Student: The target is a cytosolic fatty-acid binding proteins domain-containing protein from Teleostei, and the binder is a nanobody.
Target sequence: MGGGEGCEYLNRVRSPRTLLCPACLGTAQALSSPSLVLHSQHTMAFSGKWETESQEGYEEFCKLLGIPDDIIEKGRNYKLITEVVQNGEEFTWTQVYPTNKTVSNKFVIGQECDMETIGGKKFKATVTMEGGKLSTSFPKYHHTSEISGGKLIEISTTGSVVLKRTSKKI
Starting nanobody: QVQLVESGGGLVQPGRSLRLSCAASGYTEDIYRMAWYRQAPGKQRELVASILVDIFEYYADSVKGRFTISRDNGKNTVYLQMNSLKPEDTAVYYCNVNLSDYWGQGTQVTVSS

Structure prediction before any mutation:
Amino acid sequence: MGGGEGCEYLNRVRSPRTLLCPACLGTAQALSSPSLVLHSQHTMAFSGKWETESQEGYEEFCKLLGIPDDIIEKGRNYKLITEVVQNGEEFTWTQVYPTNKTVSNKFVIGQECDMETIGGKKFKATVTMEGGKLSTSFPKYHHTSEISGGKLIEISTTGSVVLKRTSKKI
Amino acid sequence: QVQLVESGGGLVQPGRSLRLSCAASGYTEDIYRMAWYRQAPGKQRELVASILVDIFEYYADSVKGRFTISRDNGKNTVYLQMNSLKPEDTAVYYCNVNLSDYWGQGTQVTVSS
């Protein structure tokens, strides 16, 4: 949820939790998006298969988890695949991990939805959308997703630490 | 005053399970990270698992797929479910809050083979 899905996930190194988190915010995250109504937003703007090409703030985010430096380095180049099917305000957001494990969540903008992380942790989230940007917030954690320059841009914020993930359409 | 009380350790045979608990008290600030570390004799304390903002989890390679960290959101208690225990898991296990320098007495886990 926001992608909802999936985030608390520690990975194996590059590996399972690679870093899937911070990456693994399985959440993308509605409300009624006036921008969708207005004209600039197609009902399928997020739809596609997205491959991570870069991450800013990755090391700092990993340090908040306490991950040792050598493990941070091993995970630096992990490429998460995110598959999104958007039909208006309804989203199916799927994250595909290198081990072929997947987590998939369905949410509707503005509605509280049950979500699940790749590790099986269940939680509730409400994804809002304004100006084509999806947002979701939890205590101490905020996530946004948007399409900019033909790329999927995800920003995860915890305290003063910001992780930005840029993914290209494939 | 801050207190960390670990419990649930014991002597077990390889292949068995244990569930550790840690109660944190005396904190006036928000607890955003809880974690388990372990220290075997003669070795440095190492991170075993951590959970950040109740969402993000990390596991050391040596325990992936066998250990699960969890936190009760209504309480400042963190758990470590340890399955398929191996002799190399023998150590004193400590919990940690917010990457602080404070450590409790820990709980001994001994896997005898």

Tutor: The structures are computed, and the effect of each sequence change is inferred from how a structure prediction model scores the interface, not measured at the bench.

Student: The first mutant has one swap, Ile55 to Asn. What does Ile55 do?

Tutor: It sits in CDR2 and packs against the target's Phe138 and Tyr141. The swap is predicted to impair binding severely, so the working design stays as it is. The model finds no reliable placement for the mutant, so there are no new contacts to read. A likely reason is that Asn puts a polar group where a greasy side chain had met two aromatic residues.

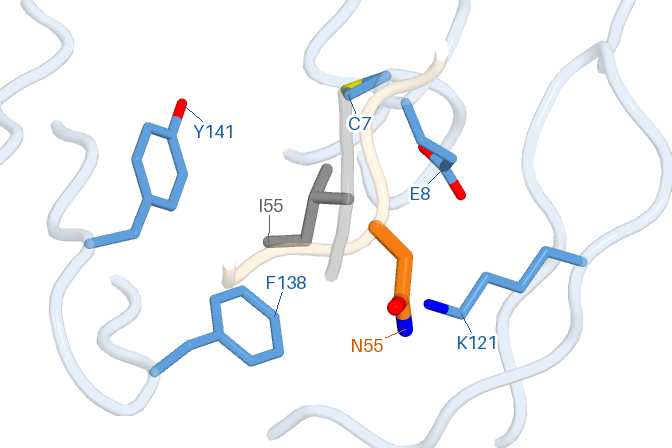
Ile55 to Asn, laid onto the earlier design's pose, with the old side chain in gray, the new one in orange and target residues including Phe138 and Tyr141 in blue. Here and below, any dashes link polar atoms that lie close in one sampled model; only those that persist from model to model count as bonds in the text.

Student: Next come four swaps together: Asp30 to Trp, Arg33 to Phe, Val53 to Phe and Tyr59 to Arg.

Tutor: In CDR1, Asp30 grazes the target's Lys140, while Arg33 packs on Leu65 and its side chain hydrogen-bonds to the backbone of Leu64 and Leu65. In CDR2, Val53 packs on Lys140 and Tyr59 lightly touches Leu10 and Arg17. Predicted binding is far weaker, and the working design is kept. Again the binder has no dependable position. Phe33 cannot make Arg33's side-chain hydrogen bonds, which may contribute, but the four effects can't be separated.

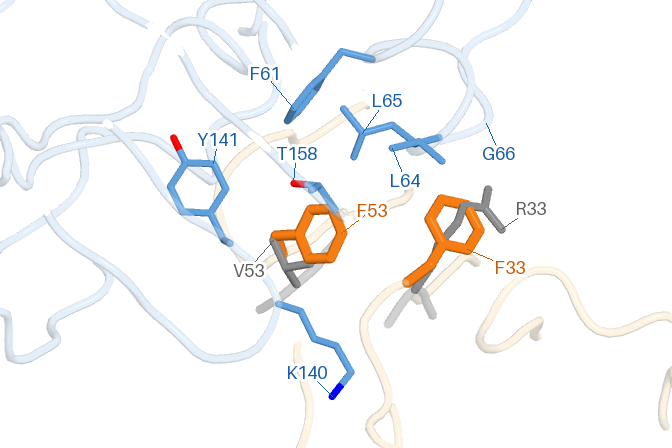
Val53 to Phe and Arg33 to Phe, laid onto the earlier design's pose, near the target's Leu64, Leu65, Lys140 and Tyr141.

Student: What about Arg33 to Ser, Ile51 to Asp, Val53 to Thr and Tyr58 to Phe?

Tutor: You know Arg33 and Val53. The other two are in CDR2: Ile51 only brushes the target's Lys121, and Tyr58 packs on Leu10, Ile67 and Pro68. This mutant outperforms the working design in silico, so all four swaps carry forward. Ser33 still bonds to the backbone of Leu64, Thr53 reaches Tyr141 as well as Lys140, and Phe58 now packs on Asn11, Ile67, Pro68 and Ile71. The pose shifts too. The wider greasy contact of Phe58 may help, though no single swap can claim the gain.

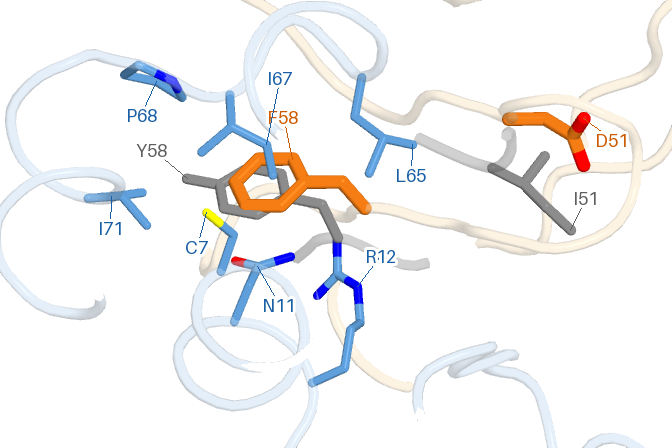
Tyr58 to Phe and Ile51 to Asp, with the target's Asn11, Leu65, Ile67, Pro68 and Ile71.

Student: From there, the next mutant combines Tyr32 to Ile, Ser33 to Arg, Phe58 to Tyr and Leu99 to Pro.

Tutor: Tyr32, in CDR1, packs on the target's Lys140 and Gly159. Leu99, in CDR3, packs on Leu64 and Gly66. Ser33 and Phe58 make the contacts just described. Together the swaps are predicted to diminish binding, and none is kept. Arg33 regains its bonds to Leu64 and Leu65, but Ile32 only grazes Lys140 and Thr158, Tyr58 keeps just Ile67 and Ile71, and Pro99 has no lasting contact. The lost packing probably outweighs the regained bonds.

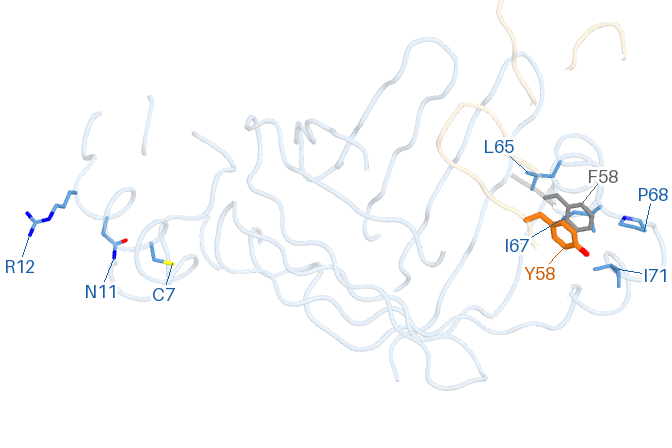
Phe58 to Tyr, with the target's Asn11, Ile67, Pro68 and Ile71.

Student: Now Ser33 to Gln alone. Does a longer polar side chain suit that spot?

Tutor: Ser33 bonds to the backbone of the target's Leu64. With Gln there, predicted binding is weaker, so Ser33 remains. Gln33 bonds to the backbone of Leu65 instead and packs on that residue. Meanwhile the pose shifts, and Tyr32 loses Lys140 and Gly159. Perhaps the extra length pushes the loop away from its better fit.

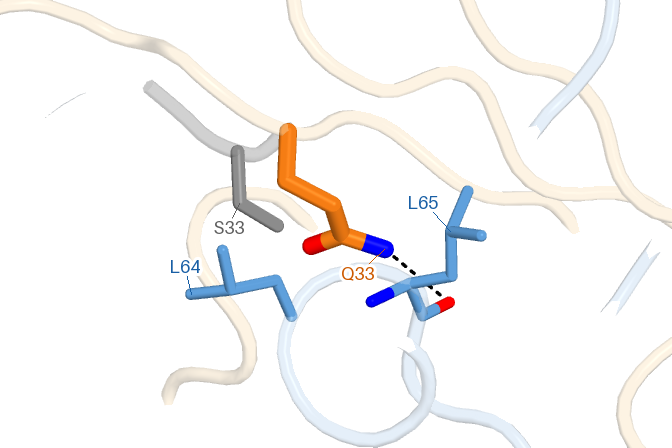
Ser33 to Gln, with the target's Leu64 and Leu65.

Student: Another single swap: Glu57 to Ile.

Tutor: Glu57, in CDR2, has only light contacts with the target's Glu8, Leu65 and Lys121. Even so, the swap is predicted to destabilize the complex strongly, and Glu57 stays. No trustworthy pose emerges for the mutant. Losing a negative charge near Lys121 is a plausible cause, though such light contacts don't fully explain so large a drop.

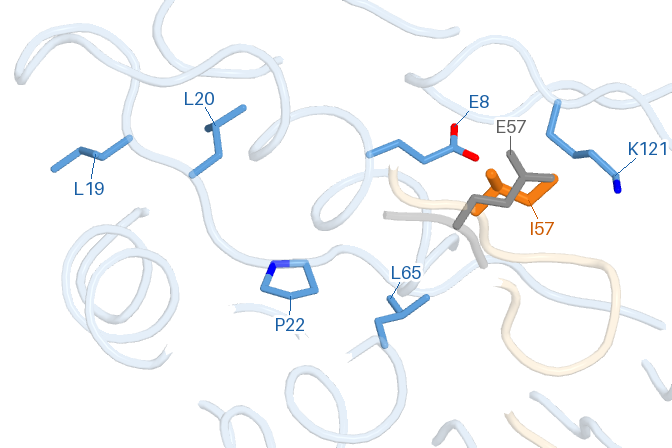
Glu57 to Ile, with the target's Glu8, Leu65 and Lys121.

Student: Then four CDR2 swaps: Leu52 to Phe, Thr53 to Asp, Phe56 to Leu and Tyr59 to Asp.

Tutor: Leu52 packs on the target's Phe61, Leu64 and Leu65. Phe56 packs on Phe61, Leu65 and Tyr141. Thr53 packs on Lys140 and Tyr141, and the backbone of Tyr59 hydrogen-bonds to Asn11. The mutant underperforms badly in silico, and the working design is unchanged. Asp53 does gain bonds to the backbone of Lys140 and Tyr141, and Leu56 keeps its three partners. But Phe52 gives up Phe61 and Leu64, Asp59 touches nothing steadily, and Ser33 loses its bond to Leu64. The new polar contacts apparently don't make up for these losses.

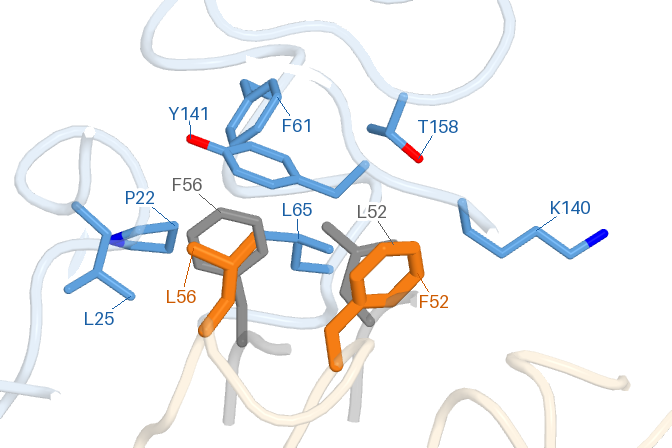
Phe56 to Leu and Leu52 to Phe, with the target's Phe61, Leu65, Lys140, Tyr141 and Thr158.

Student: What if Ile31 becomes Arg, Asp51 becomes Glu, Phe56 becomes Leu and Tyr59 becomes Trp?

Tutor: Ile31, in CDR1, hydrogen-bonds through its backbone to the target's Lys140. Asp51 brushes Leu65, and Phe56 and Tyr59 are as before. Predicted binding is much weaker, and all four swaps are dropped. The model offers no firm pose. Arg31 would bring a positive charge close to Lys140, which could hurt, but the mixture hides each swap's share.

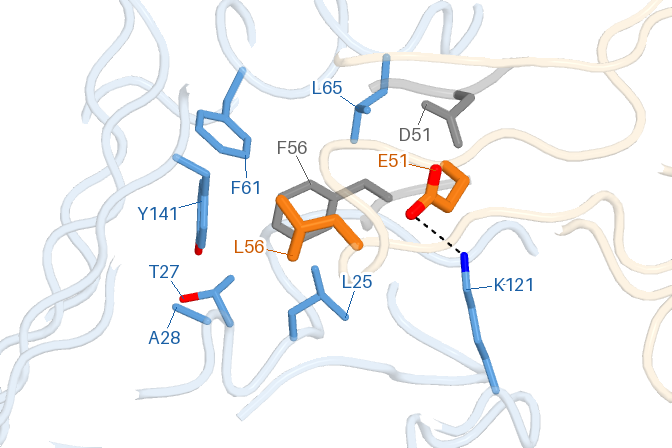
Phe56 to Leu and Asp51 to Glu, with the target's Phe61, Leu65, Lys121 and Tyr141.

Student: Phe56 to Leu has come up twice in mixtures. What does it do alone?

Tutor: Phe56 packs on the target's Phe61, Leu65 and Tyr141. By itself, the swap is predicted to impair binding greatly, so Phe56 stays. Leu56 still packs on Phe61 and Tyr141 but loses Leu65, and Tyr32 loses Gly159 as the pose moves. The likely reason is that Leu is smaller and has no aromatic ring to set against the two aromatic residues.

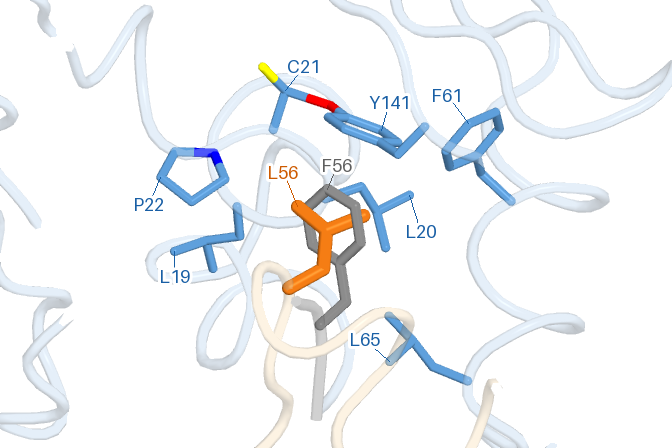
Phe56 to Leu, with the target's Phe61, Leu65 and Tyr141.

Student: Next, Tyr32 to Leu, Ser33 to Asn, Thr53 to Val and Phe58 to Tyr. Two of those restore starting residues.

Tutor: Yes, Val53 and Tyr58. Tyr32 packs on the target's Lys140 and Gly159, Ser33 bonds to Leu64's backbone, Thr53 packs on Lys140 and Tyr141, and Phe58 packs on Asn11, Ile67, Pro68 and Ile71. The set is predicted to boost binding, and all four swaps join the working design. Leu32 keeps Lys140, Asn33 keeps the bond to Leu64, and Val53 keeps both partners, while Tyr58 holds only Ile67. Asp30 now packs on Lys140, where opposite charges may help. The listed contacts don't clearly account for the gain.

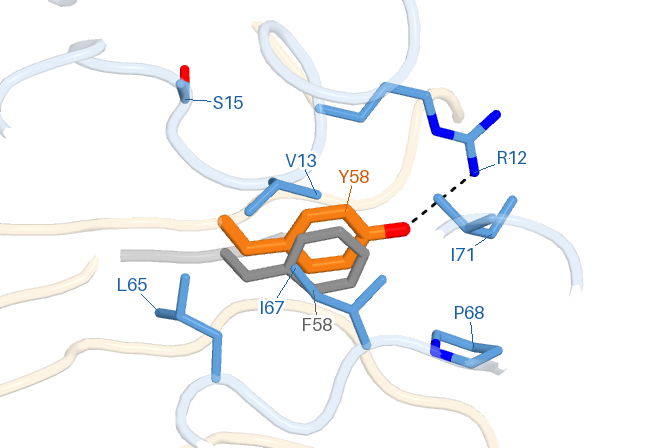
Phe58 to Tyr, with the target's Ile67, Pro68 and Ile71.

Student: On that design, try Ser50 to Pro, Ile55 to Leu, Phe56 to Tyr and Glu57 to Asp.

Tutor: All four are in CDR2. Ser50's side chain bonds to the backbone of the target's Leu65, and Ile55 packs on Phe138 and Tyr141. Phe56 now packs on Thr18, Leu19, Phe61, Leu65 and Tyr141, and Glu57 forms a salt bridge with Lys121. The mutant is predicted to destabilize the complex markedly, so none is adopted. No pose can be relied on. Pro50 cannot make Ser50's side-chain hydrogen bond, which is one possible cause among four changes.

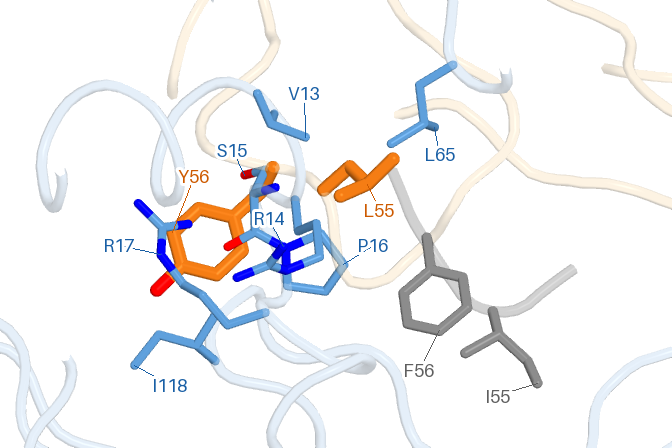
Phe56 to Tyr and Ile55 to Leu, laid onto the earlier design's pose, with the target's Pro16, Arg17 and Leu65.

Student: And Asp30 to Trp, Ser50 to Trp, Phe56 to Ile and Tyr58 to Asp?

Tutor: Asp30 packs on the target's Lys140 and Tyr58 on Ile67, while Ser50 and Phe56 play the roles just given. Predicted binding falls sharply, and the working design stands. The model can't place this binder with confidence. Asp58 would set a charge beside greasy Ile67, a plausible handicap, but the other three swaps could matter as much.

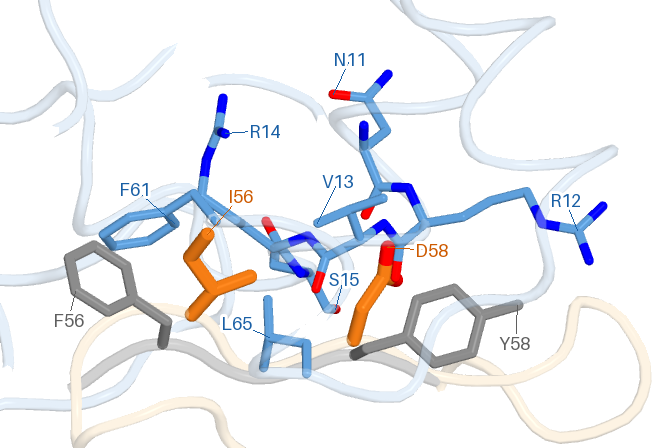
Phe56 to Ile and Tyr58 to Asp, laid onto the earlier design's pose, with the target's Asn11, Phe61 and Leu65.

Student: Leu32 to Ala, Ser50 to Asn, Asp54 to Thr and Phe56 to Trp come next.

Tutor: Leu32 packs on the target's Lys140. Asp54, in CDR2, forms a salt bridge with Lys121 and also a backbone hydrogen bond to it. Ser50 and Phe56 are unchanged from before. In silico, this mutant underperforms by a wide margin, and its swaps are set aside. Asn50 keeps the bond to Leu65, but Ala32 moves to Pro139, Thr54 packs on Lys121 and Phe123, and Trp56 shifts to Gly3, Gly4, Phe61, Tyr141 and Leu163. Losing Asp54's charge opposite Lys121 probably costs something, though its share is unknown.

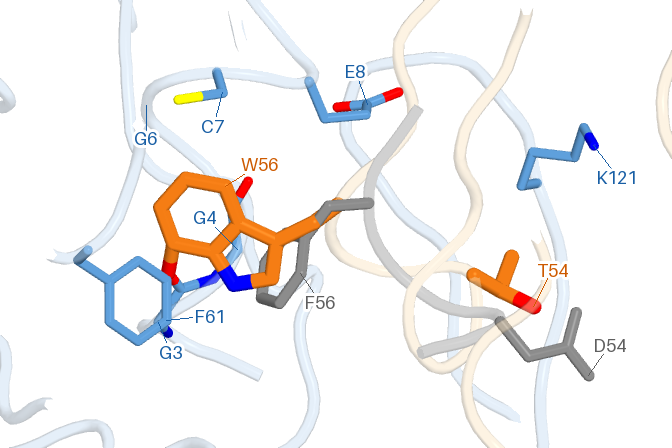
Phe56 to Trp and Asp54 to Thr, with the target's Gly3, Gly4, Phe61 and Lys121.

Student: Leu52 to Phe, this time alone?

Tutor: Leu52 packs on the target's Phe61, Leu64 and Leu65. The swap is predicted to diminish binding heavily, so Leu52 stays. Phe52 keeps Leu64 and Leu65 but trades Phe61 for Thr158, and the pose shifts. Since Phe is also greasy, its greater bulk is the likelier problem.

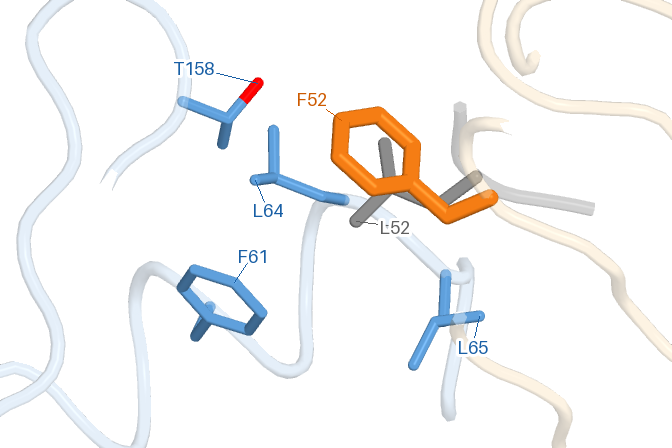
Leu52 to Phe, with the target's Phe61, Leu64, Leu65 and Thr158.

Student: Now Ser50 to Asn, Leu52 to Pro, Phe56 to Ile and Tyr59 to Ile.

Tutor: Ser50, Leu52 and Phe56 hold their usual contacts, and Tyr59 now only skims the target's Ser15. Predicted binding is drastically weaker, and nothing carries forward. The mutant's position is too uncertain to interpret. Pro52 and Ile56 both give up side-chain size at greasy contacts, which may be part of it.

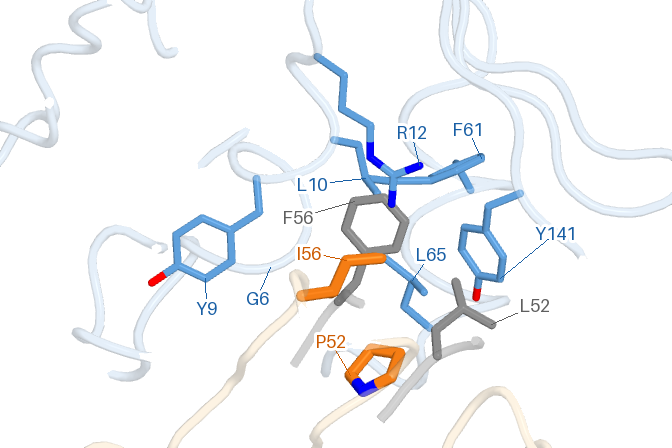
Phe56 to Ile and Leu52 to Pro, with the target's Phe61, Leu65 and Tyr141.

Student: What of Asp30 to Tyr, Ile31 to Tyr, Leu52 to Trp and Leu99 to Tyr?

Tutor: Asp30 packs on the target's Lys140, which Ile31 barely meets. Leu52 packs on Phe61, Leu64 and Leu65, and Leu99 on Leu64 and Gly66. These swaps are predicted to impair binding profoundly, and the working design is retained. No convincing pose results. Four bulky aromatic side chains may simply crowd the contact, but their effects can't be told apart.

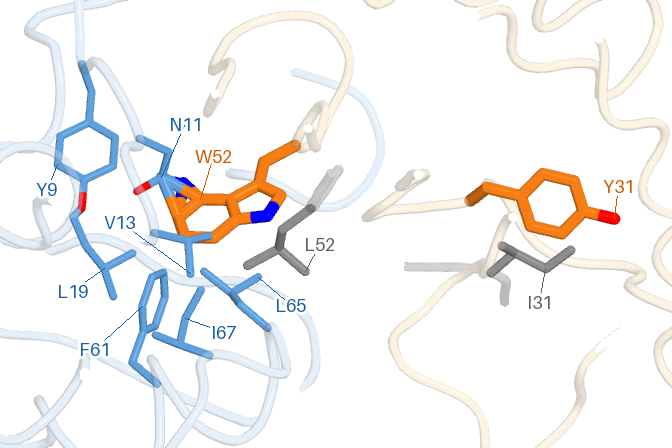
Leu52 to Trp and Ile31 to Tyr, with the target's Leu19, Phe61, Leu65 and Ile67.

Student: Leu99 to Pro was part of an earlier mixture. How does it do alone here?

Tutor: Leu99 packs on the target's Leu64 and Gly66. Alone, the swap is predicted to improve binding, and Pro99 enters the working design. It keeps Leu64 but drops Gly66. As the pose shifts, the backbones of Glu29 and Ile31 hydrogen-bond to Lys140 and Asn33 packs on Leu64, while Asp30 leaves Lys140. The gain seems to come from this resettling, not from Pro99's own contacts.

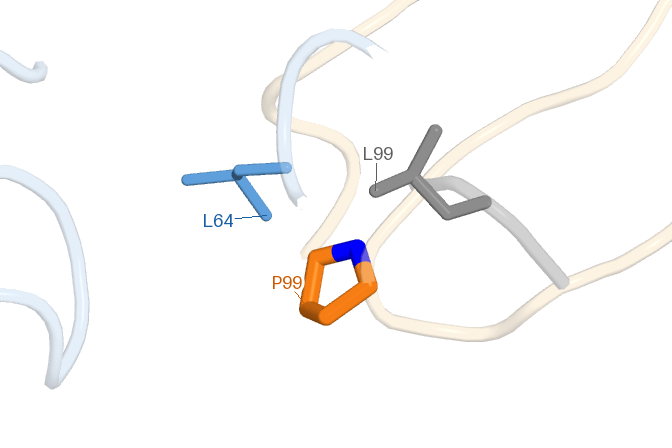
Leu99 to Pro, with the old binder laid onto the new pose, beside the target's Leu64.

Student: Which design is best overall, and how does it differ from the start?

Tutor: It is this last one, predicted to bind far more strongly than the start, with a confident modelled interface. Four residues differ: Leu32, Asn33, Asp51 and Pro99.
Final nanobody: QVQLVESGGGLVQPGRSLRLSCAASGYTEDILNMAWYRQAPGKQRELVASDLVDIFEYYADSVKGRFTISRDNGKNTVYLQMNSLKPEDTAVYYCNVNPSDYWGQGTQVTVSS

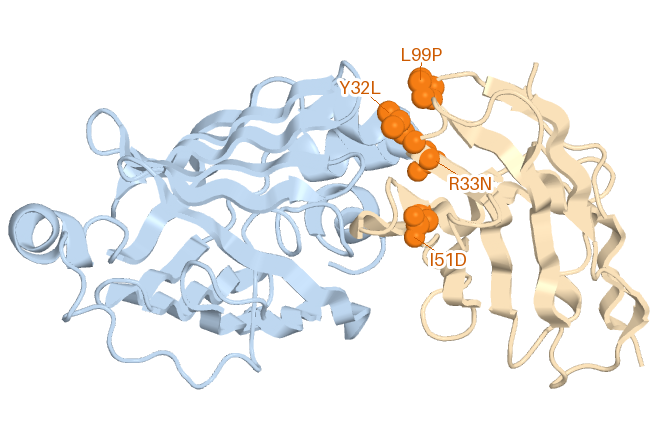
The whole final complex, with the target in pale blue, the binder in pale orange and the side chains that differ from the start as orange spheres.

Student: So what does this target want from a binder?

Tutor: The predictions favor a greasy CDR2 core against the target's Phe61, Leu64, Leu65, Phe138 and Tyr141. Keep Leu52, Ile55 and Phe56: Phe52, Asn55 and Leu56 each cause a large predicted loss alone. Other replacements there also fail, but only in mixtures.

Around that core, they favor negative charge facing Lys121. Glu57 matters on its own evidence, as Ile57 fails alone. Asp51 and Asp54 also form salt bridges in the final model, though their separate worth is untested.

At position 33, a short polar side chain that reaches Leu64's backbone looks best. Ser and Asn both appear in improved mutants, while the longer Gln is worse than Ser by itself. Ser50 bonds to Leu65's backbone, and every mixture that replaces it fares badly.

Some positions are more forgiving. Val and Thr at 53, and Tyr and Phe at 58, all occur in improved designs. Pro99 helps alone in the later design, yet sits in a losing mixture earlier, so its value may depend on its neighbors.

What to avoid, then, is polar residues at 55, extra bulk at 52, a smaller side chain at 56 and loss of the charge at 57.